Reshaping a minibinder for a bacterial GyrI-like protein

The starting design is an 80-residue minibinder that rests its first two helices, and the loop between them, against a bacterial GyrI-like small molecule binding domain-containing protein. Every structure and binding effect here comes from computer prediction, with nothing measured.

The target sequence: MSKLDYKKDFKELYLPKTTPSIVDVPAMTFAIIDGQGDPNGEDFALATEALYSFSYKVKMSYKSKDVPEGYYDYTVFPLEGVWDLVDKSKPITDKSNFAYSIMIRQPDFLTEELFKRFVNEAKNKKTNAYLDKIRYATITEGLCCQILHIGSYDDEPASFEKMEQFCRDNGYERICLKHREIYLSDPRKTEADKLKTVLRFNVRKIH

The starting binder: PFFKYDDEDEEDTLLLLKFVYIAYEVFDDEDDIIEMLVEILDDEFGVKPTIDTVRRIFDKAKDEKELQELVAEFIKRYNQ

Modelled complex:
Amino acid sequence: MSKLDYKKDFKELYLPKTTPSIVDVPAMTFAIIDGQGDPNGEDFALATEALYSFSYKVKMSYKSKDVPEGYYDYTVFPLEGVWDLVDKSKPITDKSNFAYSIMIRQPDFLTEELFKRFVNEAKNKKTNAYLDKIRYATITEGLCCQILHIGSYDDEPASFEKMEQFCRDNGYERICLKHREIYLSDPRKTEADKLKTVLRFNVRKIH
Amino acid sequence: PFFKYDDEDEEDTLLLLKFVYIAYEVFDDEDDIIEMLVEILDDEFGVKPTIDTVRRIFDKAKDEKELQELVAEFIKRYNQ
């Protein structure tokens, strides 16, 4: 079996078209850090770093004395963020009022028992305090509208308008304000107008 | 074959140093660190450097200052 690569093996979820579509997102296991405040701050950067450190420890676990049962080689999944507001009465432009869960999807062989083992091993080496804040969860998003957004994060409202119009035209309604972003580009290495981000929110059929 | 890097971009340098620091967060053993760096470069940038290439660069930089300089050279060679 060749290496599992989300860009080849899960294209429907990670490489959708730039036009809106409906997808039924299956159960996935994640390493997650919850936080709040401005994503340009140090806390977000440290949390992101902790998620990558953990995820590469899982990826490299074939080198451990106790190789995980069912281990397979894979490309580390992209960073994702679920975004909401701490105080819904405040302006959406107030970045200090953002609530977020940032996460990286994990391979199927990562059981909760293995997760606990790897977190403990990472803490013993401890250079990032956010390693203690990682939690393991299985999330089933279910029915969603999604789009590939190409452009700056500031241009996302135009893509959300396309998604909402698509939902109205096709008999779907958005369930809540929360949305998911899947980051396919590193903003520090990619021009803003070339960034690629999957935007996704939950929907239900109108009955 | 190293990933594309603009050594005039301080953020690119800091990002690459994070990969080195991430590897040190996971492993103490030098051979394991070098293999992990190869996997990170492959996963994140689609480059498959040889273990020998990464080892040579890593061996020249055993402290933080030398790692910074070698990481910058490593990136520069990849972008050519």
């Amino acid at each position: 079996m060749s290496k599992l690569d989300y860009k080849k093996d899960f294209k429907e979820l990670y490489l959708p078209k730039t036009t809106p579509s409906i997808v039924d997102v299956p159960a996935m296991t994640f390493a997650i850090i919850d936080g709040q405040g401005d994503p340009n701050g140090e806390d977000f950067a440290l949390a992101t770093e902790a998620l990558y450190s953990f995820s590469y420890k899982v990826k490299m676990s074939y080198k451990s004395k106790d190789v995980p049962e069912g281990y397979y080689d894979y490309t580390v999944f992209p960073l994702e963020g679920v975004w909401d507001l701490v105080d819904k009465s405040k302006p959406i432009t107030d970045k200090s009022n953002f609530a977020y869960s940032i996460m990286i999807r994990q391979p199927d062989f990562l059981t909760e028992e293995l997760f606990k083992r790897f977190v403990n091993e990472a803490k013993n080496k401890k250079t990032n305090a956010y390693l203690d804040k990682i939690r393991y969860a299985t999330i089933t998003e279910g029915l969603c509208c999604q789009i590939l957004h190409i452009g700056s994060y500031d241009d996302e409202p135009a893509s959300f308008e396309k998604m909402e119009q698509f939902c109205r035209d096709n008999g779907y309604e958005r369930i809540c304000l929360k949305h998911r972003e899947i980051y396919l580009s590193d903003p520090r290495k990619t021009e803003a107008d070339k960034l690629k981000t999957v935007l996704r929110f939950n929907v239900r059929k109108i009955h | 074959p190293f990933f594309k890097y603009d050594d005039e971009d301080e953020e690119d340098t800091l990002l690459l140093l994070k990969f080195v620091y991430i590897a040190y967060e996971v492993f103490d053993d030098e051979d394991d660190i070098i293999e992990m760096l190869v996997e990170i470069l492959d996963d994140e940038f689609g480059v498959k450097p040889t273990i020998d290439t990464v080892r040579r660069i890593f061996d020249k930089a055993k402290d933080e200052k030398e790692l910074q300089e070698l990481v910058a050279e490593f990136i520069k060679r990849y972008n050519q």

The binder's first helix runs past the target's Ser53 and Lys57. Its second lays Met36 and Ile40 against target Tyr56, while nearby acidic side chains pair with the target's Lys3, Lys59 and Lys63. Each round makes replacements in the baseline, the best binder so far.

What verdict describes changing glutamate 25 to alanine, glutamate 39 to arginine and phenylalanine 45 to tryptophan? Glu25 hydrogen-bonds to target Ser53, Glu39 pairs with target Lys3 and Lys59, and Phe45 touches target Lys189. Decline is the prediction. The variant has no reliable placement, so its contacts are unknown, but arginine may be repelled by the lysines that glutamate attracts.

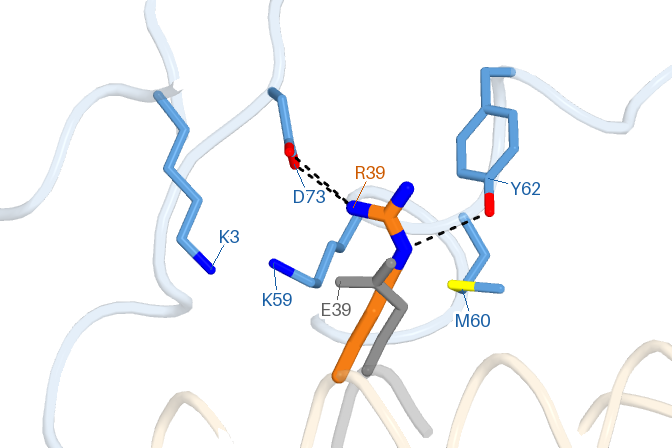
Glutamate 39 to arginine near target Lys3 and Lys59, with the old side chain gray, the new one orange and target residues blue. Here and below, any dashes link polar atoms that lie close in one sampled model; the description keeps to bonds found in a majority of the models.

Does changing phenylalanine 3 and glutamate 35 both to tryptophan weaken or strengthen binding? Phe3, in the opening loop, has no consistent partner, while Glu35, in the second helix, forms a salt bridge with target Lys63. It weakens predicted binding and leaves the binder's position uncertain. Losing that charge pair is a plausible cause, though either tryptophan could contribute.

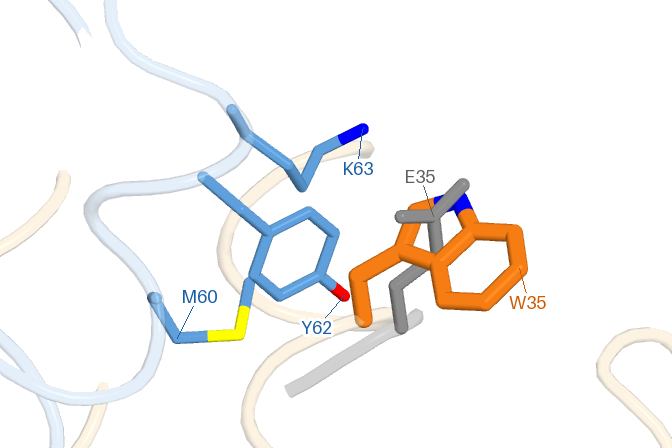
Glutamate 35 to tryptophan beside target Met60, Tyr62 and Lys63.

Does changing aspartate 9 to glutamine and glutamate 11 to tryptophan hurt binding? Both sit early in the first helix, without lasting target contacts. No, modelled binding is essentially unchanged, and the baseline stays. Trp11 leans on target Arg188 and binder Ile22 reaches target Tyr56, but these additions apparently count for little.

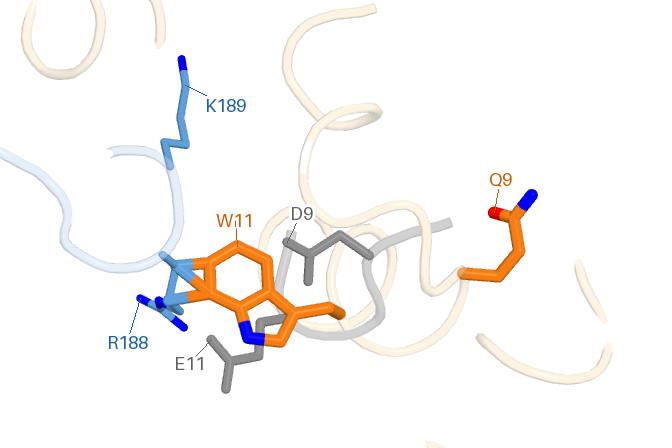
Glutamate 11 to tryptophan and aspartate 9 to glutamine, with target Arg188 and Lys189.

What is the effect, of phenylalanine 27 to glutamate with methionine 36 to phenylalanine? Phe27, in the connecting loop, lies against target Met60 and Lys63, and Met36 against target Tyr56 and Met60. Negative, and heavily so in the prediction, with no dependable pose. Putting both a charge and a rigid ring at this hydrophobic patch probably spoils the fit.

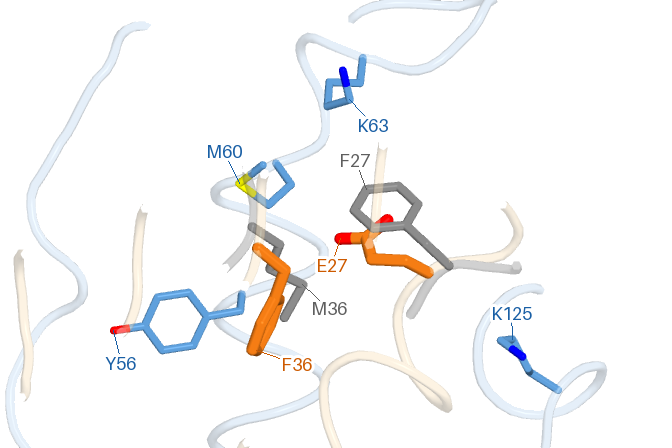
Phenylalanine 27 to glutamate and methionine 36 to phenylalanine, overlaid on the baseline pose near target Tyr56 and Met60.

Can I order phenylalanine 27 to tyrosine, glutamate 39 to aspartate and phenylalanine 45 to methionine without worrying about losing binding? Phe27 and Glu39 both touch target Met60, Glu39 also pairs with lysines, and Phe45 meets target Lys189. No, binding is expected to drop. The arrangement becomes uncertain despite the mild chemistry. Perhaps aspartate falls short of its partners, or tyrosine's hydroxyl suits the patch poorly.

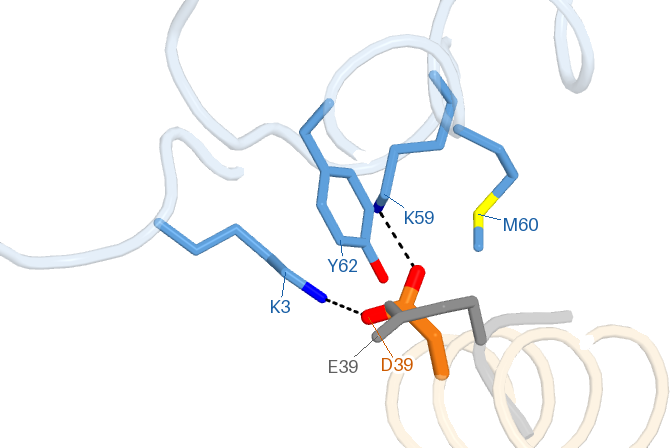
Glutamate 39 to aspartate among target Lys3, Lys59 and Met60.

Which word sums up glutamate 25 to methionine, glutamate 39 to methionine and aspartate 43 to glycine? Glu25 contacts target Ser53 and Thr127, while Glu39 and Asp43, both in the second helix, share target Lys3 and Lys59. Decline, by a large computed margin. No clear pose emerges. Both acids facing those lysines are gone, and glycine may also loosen the helix.

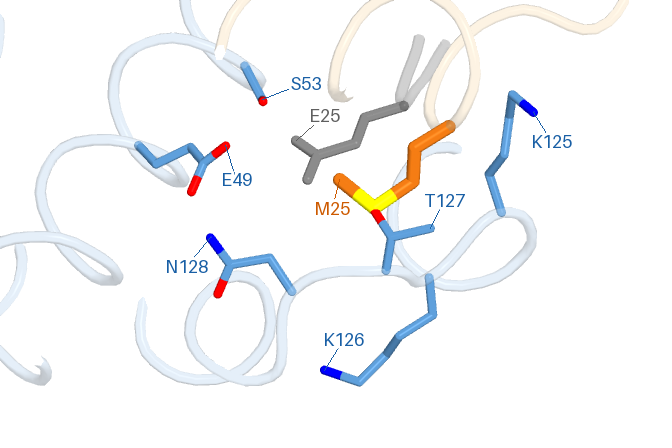
Glutamate 25 to methionine, overlaid on the baseline pose near target Glu49, Ser53 and Thr127.

Is binding weakened or strengthened by aspartate 28 to lysine with aspartate 32 to glutamate? Asp28, in the connecting loop, pairs with target Lys125, and Asp32, in the second helix, with target Lys63. Weakened, according to the prediction, which cannot place the binder firmly. Reversing the charge beside Lys125 seems the likelier cause, although the two replacements are not separated.

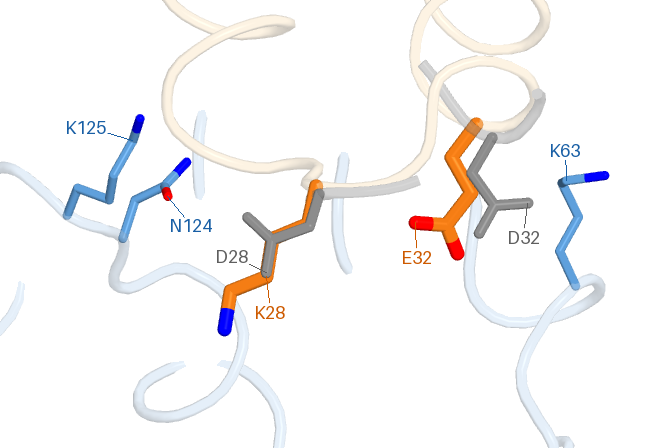
Aspartate 32 to glutamate and aspartate 28 to lysine, with target Lys63 and Lys125.

Does it hurt to change aspartate 28 to leucine, aspartate 32 to tryptophan and aspartate 43 to methionine? These acids pair with the target's Lys125, its Lys63, and its Lys3 and Lys59, respectively. Yes, predicted binding suffers badly, and the pose is unresolved. Hydrophobic side chains presumably cannot make up for salt bridges lost across so much of the interface.

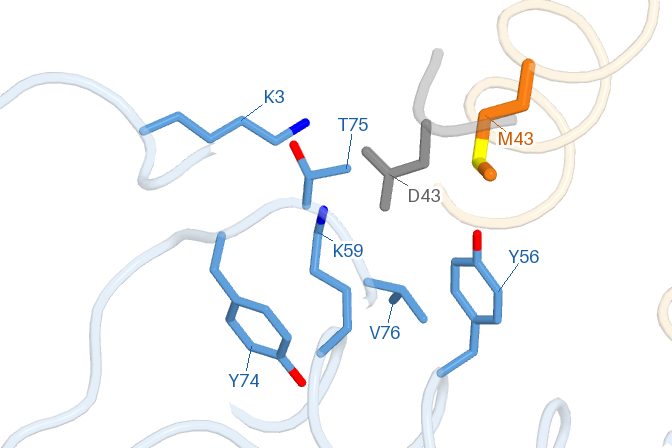
Aspartate 43 to methionine, overlaid on the baseline pose near target Lys3, Lys59 and Thr75.

What is the effect of glutamate 39 to glutamine with phenylalanine 45 to tryptophan? Glu39 bridges to target Lys3 and Lys59 but also lies near target Asp73, and Phe45 rests on target Lys189. Neutral, as modelled, so neither is kept. Gln39 hydrogen-bonds to Lys59 and still touches target Met60, while Trp45 stays on Lys189. Position 39 apparently can do without its charge.

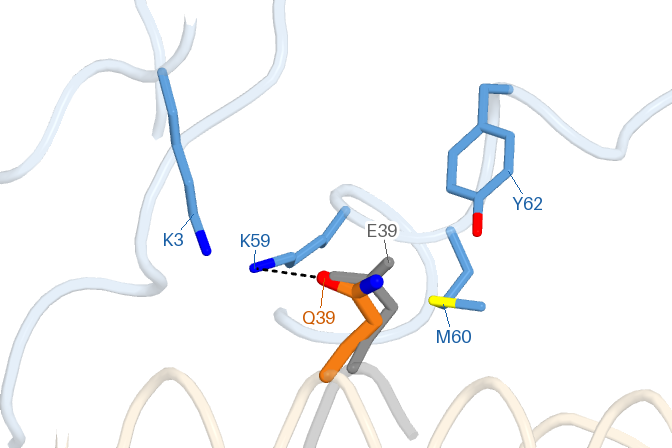
Glutamate 39 to glutamine beside target Lys3, Lys59 and Met60.

Could I order glutamate 25 to tyrosine with aspartate 43 to leucine and count on keeping binding? Glu25 hydrogen-bonds to target Ser53, and Asp43 adds a bond to the backbone of target Val76 to its lysine pairings. No, predicted binding falls sharply, with no trustworthy pose. Leucine resembles aspartate in shape but cannot make those polar contacts, and tyrosine may be too bulky.

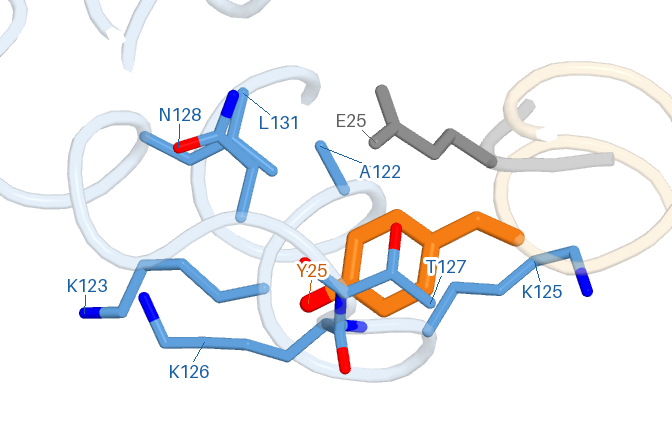
Glutamate 25 to tyrosine, overlaid on the baseline pose near target Lys125, Lys126 and Thr127.

What verdict fits leucine 15 to alanine, glutamate 39 to aspartate and aspartate 43 to arginine? Leu15, in the first helix, touches target Lys189, and both acids face target Lys3 and Lys59. Decline is the computed answer. The new contacts cannot be read reliably, but arginine would bring positive charge into an already positive spot.

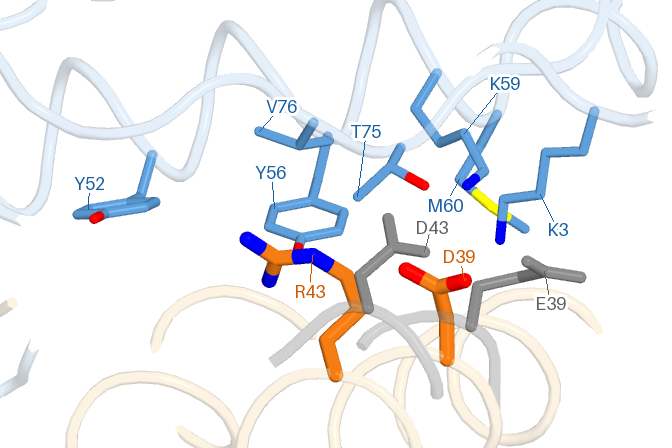
Aspartate 43 to arginine and glutamate 39 to aspartate, overlaid on the baseline pose near target Lys3 and Lys59.

Does changing methionine 36 and phenylalanine 45 both to tryptophan weaken or strengthen binding? Met36 nestles against target Tyr56 and Met60, and Phe45 against target Lys189. It greatly weakens modelled binding, leaving no convincing pose. Since Trp45 is tolerated alongside Gln39, suspicion falls on Trp36, whose double ring probably crowds the patch.

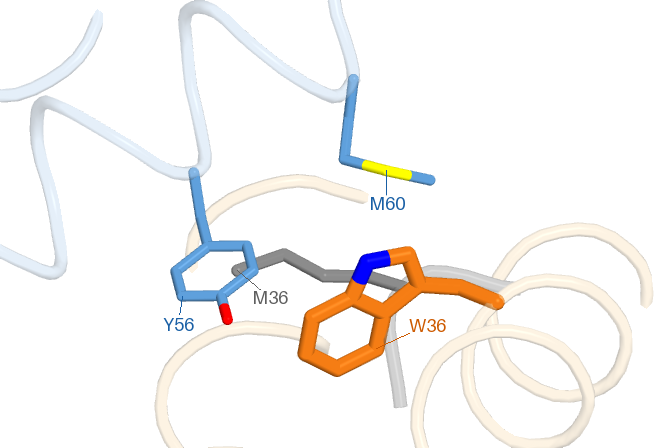
Methionine 36 to tryptophan with target Tyr56 and Met60.

Is binding hurt by tyrosine 5 to glutamate with glutamate 25 to asparagine? Tyr5, in the opening loop, has no regular partner. Glu25 bonds to target Ser53 but sits near the like-charged target Glu49. No, the pair helps predicted binding and enters the baseline. Asn25 hydrogen-bonds to the target's Glu49, Ser53 and Thr127, and binder Ile22 and Val26 gain contacts with Ser53. Glu5 finds no steady partner, so the short, neutral amide is the likelier contributor.

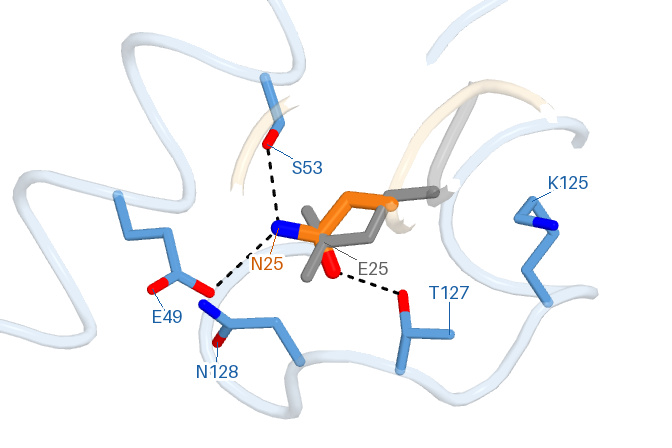
Glutamate 25 to asparagine among target Glu49, Ser53 and Thr127.

What is the effect of lysine 18 to methionine, tyrosine 21 to arginine and glutamate 39 to histidine? In the first helix, Lys18 lies against the similarly positive target Arg188, and Tyr21 grazes target Glu49. Glu39 pairs with target Lys59. Positive, by prediction, and all three are carried forward.

The binder shifts, and its Asn25 leaves target Ser53. Met18 settles against target Glu49 and Tyr52, Arg21 forms a salt bridge with Glu49, and His39 hydrogen-bonds to target Tyr62 while resting on target Lys59 and Met60. Removing a repulsion and adding a charge pair could both help, but no single replacement can claim the gain.

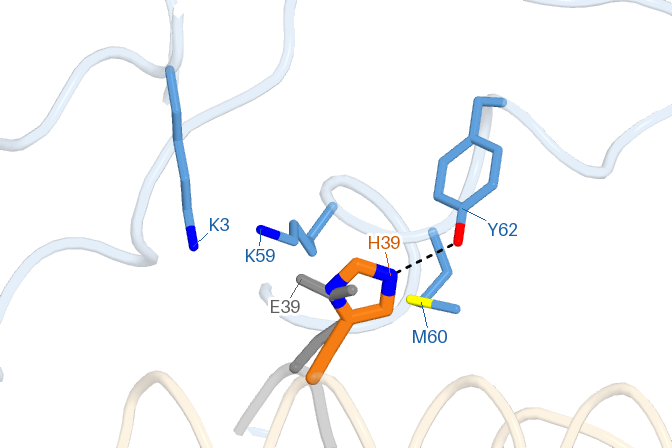
Glutamate 39 to histidine beside target Lys59, Met60 and Tyr62.

Can I order phenylalanine 2 to isoleucine with phenylalanine 3 to isoleucine without fear of losing binding? In this baseline, Phe2 touches target Trp83, and Phe3 meets target Phe44, Tyr153 and Pro187. Yes, binding is expected to hold steady, though the baseline keeps its phenylalanines. Both isoleucines only brush the target, suggesting that this loop's aromatic contacts contribute little.

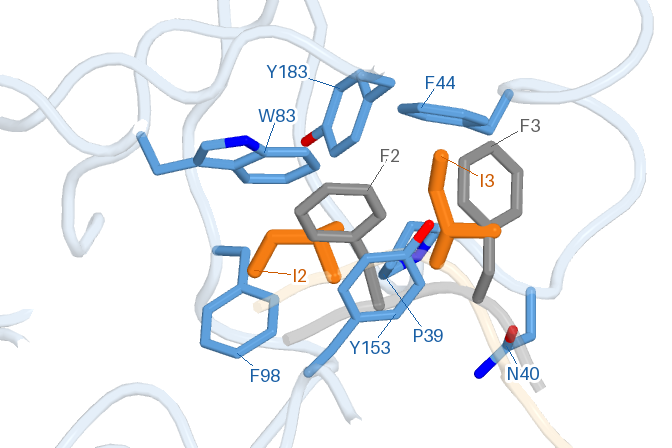
Phenylalanines 2 and 3 to isoleucine, with target Phe44, Trp83 and Tyr153.

Which verdict captures valine 26 to leucine with methionine 36 to leucine? Val26, ending the first helix, touches target Lys57, and Met36 covers target Tyr56 and Met60. Improvement is the prediction, and both join the baseline. Leu26 keeps Lys57, reaches the target's Ser53, Tyr56 and Ala122, and makes a backbone hydrogen bond with target Asn124. Binder Asn25 gains backbone bonds with target Asn124 and Lys125, while Leu36 retains methionine's partners. The longer side chain at 26 plausibly fills space that valine leaves open, although Leu36 may help too.

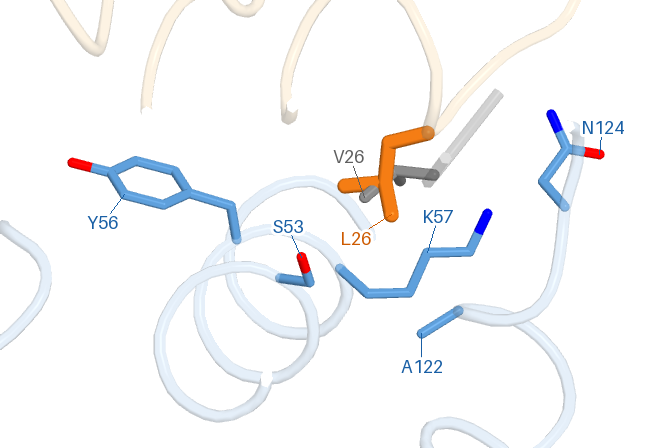
Valine 26 to leucine among target Ser53, Tyr56, Lys57 and Ala122.

Does lysine 4 to threonine with asparagine 25 to aspartate weaken or strengthen binding? Lys4 skims target Asn40, and Asn25 lies along the target loop from Asn124 to Lys126. Neither: computed binding is steady, and the baseline stands. Thr4 still only skims Asn40. Asp25 hydrogen-bonds to target Thr127 but brings negative charge near target Glu49, perhaps offset as binder Asp28 and Asp43 regain salt bridges to target Lys125 and Lys59. Short length may therefore matter more than neutrality at 25.

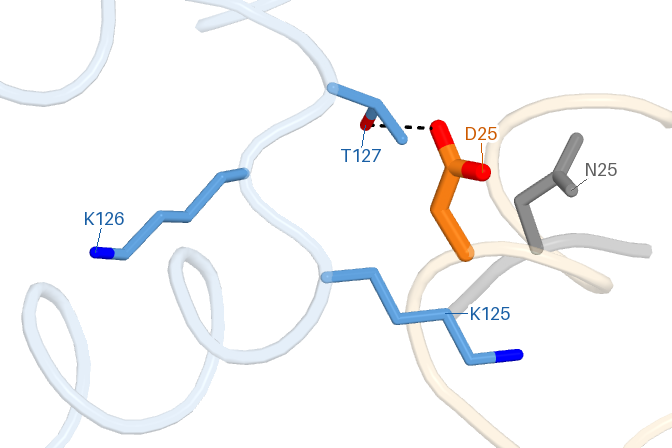
Asparagine 25 to aspartate beside target Lys125, Lys126 and Thr127.

The best design overall is this one: PFFKEDDEDEEDTLLLLMFVRIAYNLFDDEDDIIELLVHILDDEFGVKPTIDTVRRIFDKAKDEKELQELVAEFIKRYNQ

It carries Glu5, Met18, Arg21, Asn25, Leu26, Leu36 and His39. It is predicted to bind far better than the start, with a confidently modelled interface.

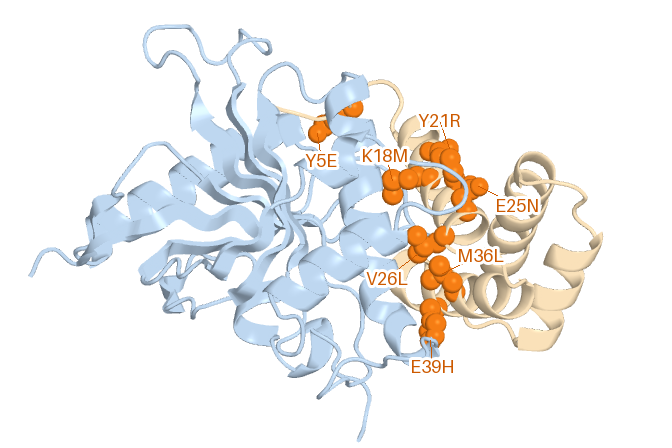
The final complex, with the target pale blue, the binder pale orange and side chains that differ from the start as orange spheres.

The predictions favor a hydrophobic center laid over the target's Tyr52, Tyr56 and Met60, supplied by binder Met18, Phe19, Ile22, Leu26, Phe27, Leu36 and Ile40. Leucine suits 26, and leucine or methionine suits 36. Beside this center, they favor arginine at 21 facing target Glu49, and a short polar residue at 25 by the target loop around Lys125. Acids at 32 and 35 pair with target Lys63, and one at 43 with target Lys3. Position 39 accepts glutamate, glutamine or histidine, while the rings at 2 and 3 appear optional.

The cautions are inferences, since every round combines replacements. Predicted binding falls in every variant that removes binder Asp43, replaces Asp28 and Asp32 together, or gives up Glu35. The predictions also argue against aromatic bulk at 36, added polarity at 27, and arginine, aspartate or methionine at 39. They favor snug hydrophobic packing in the middle, with acids kept around it to meet the target's lysines.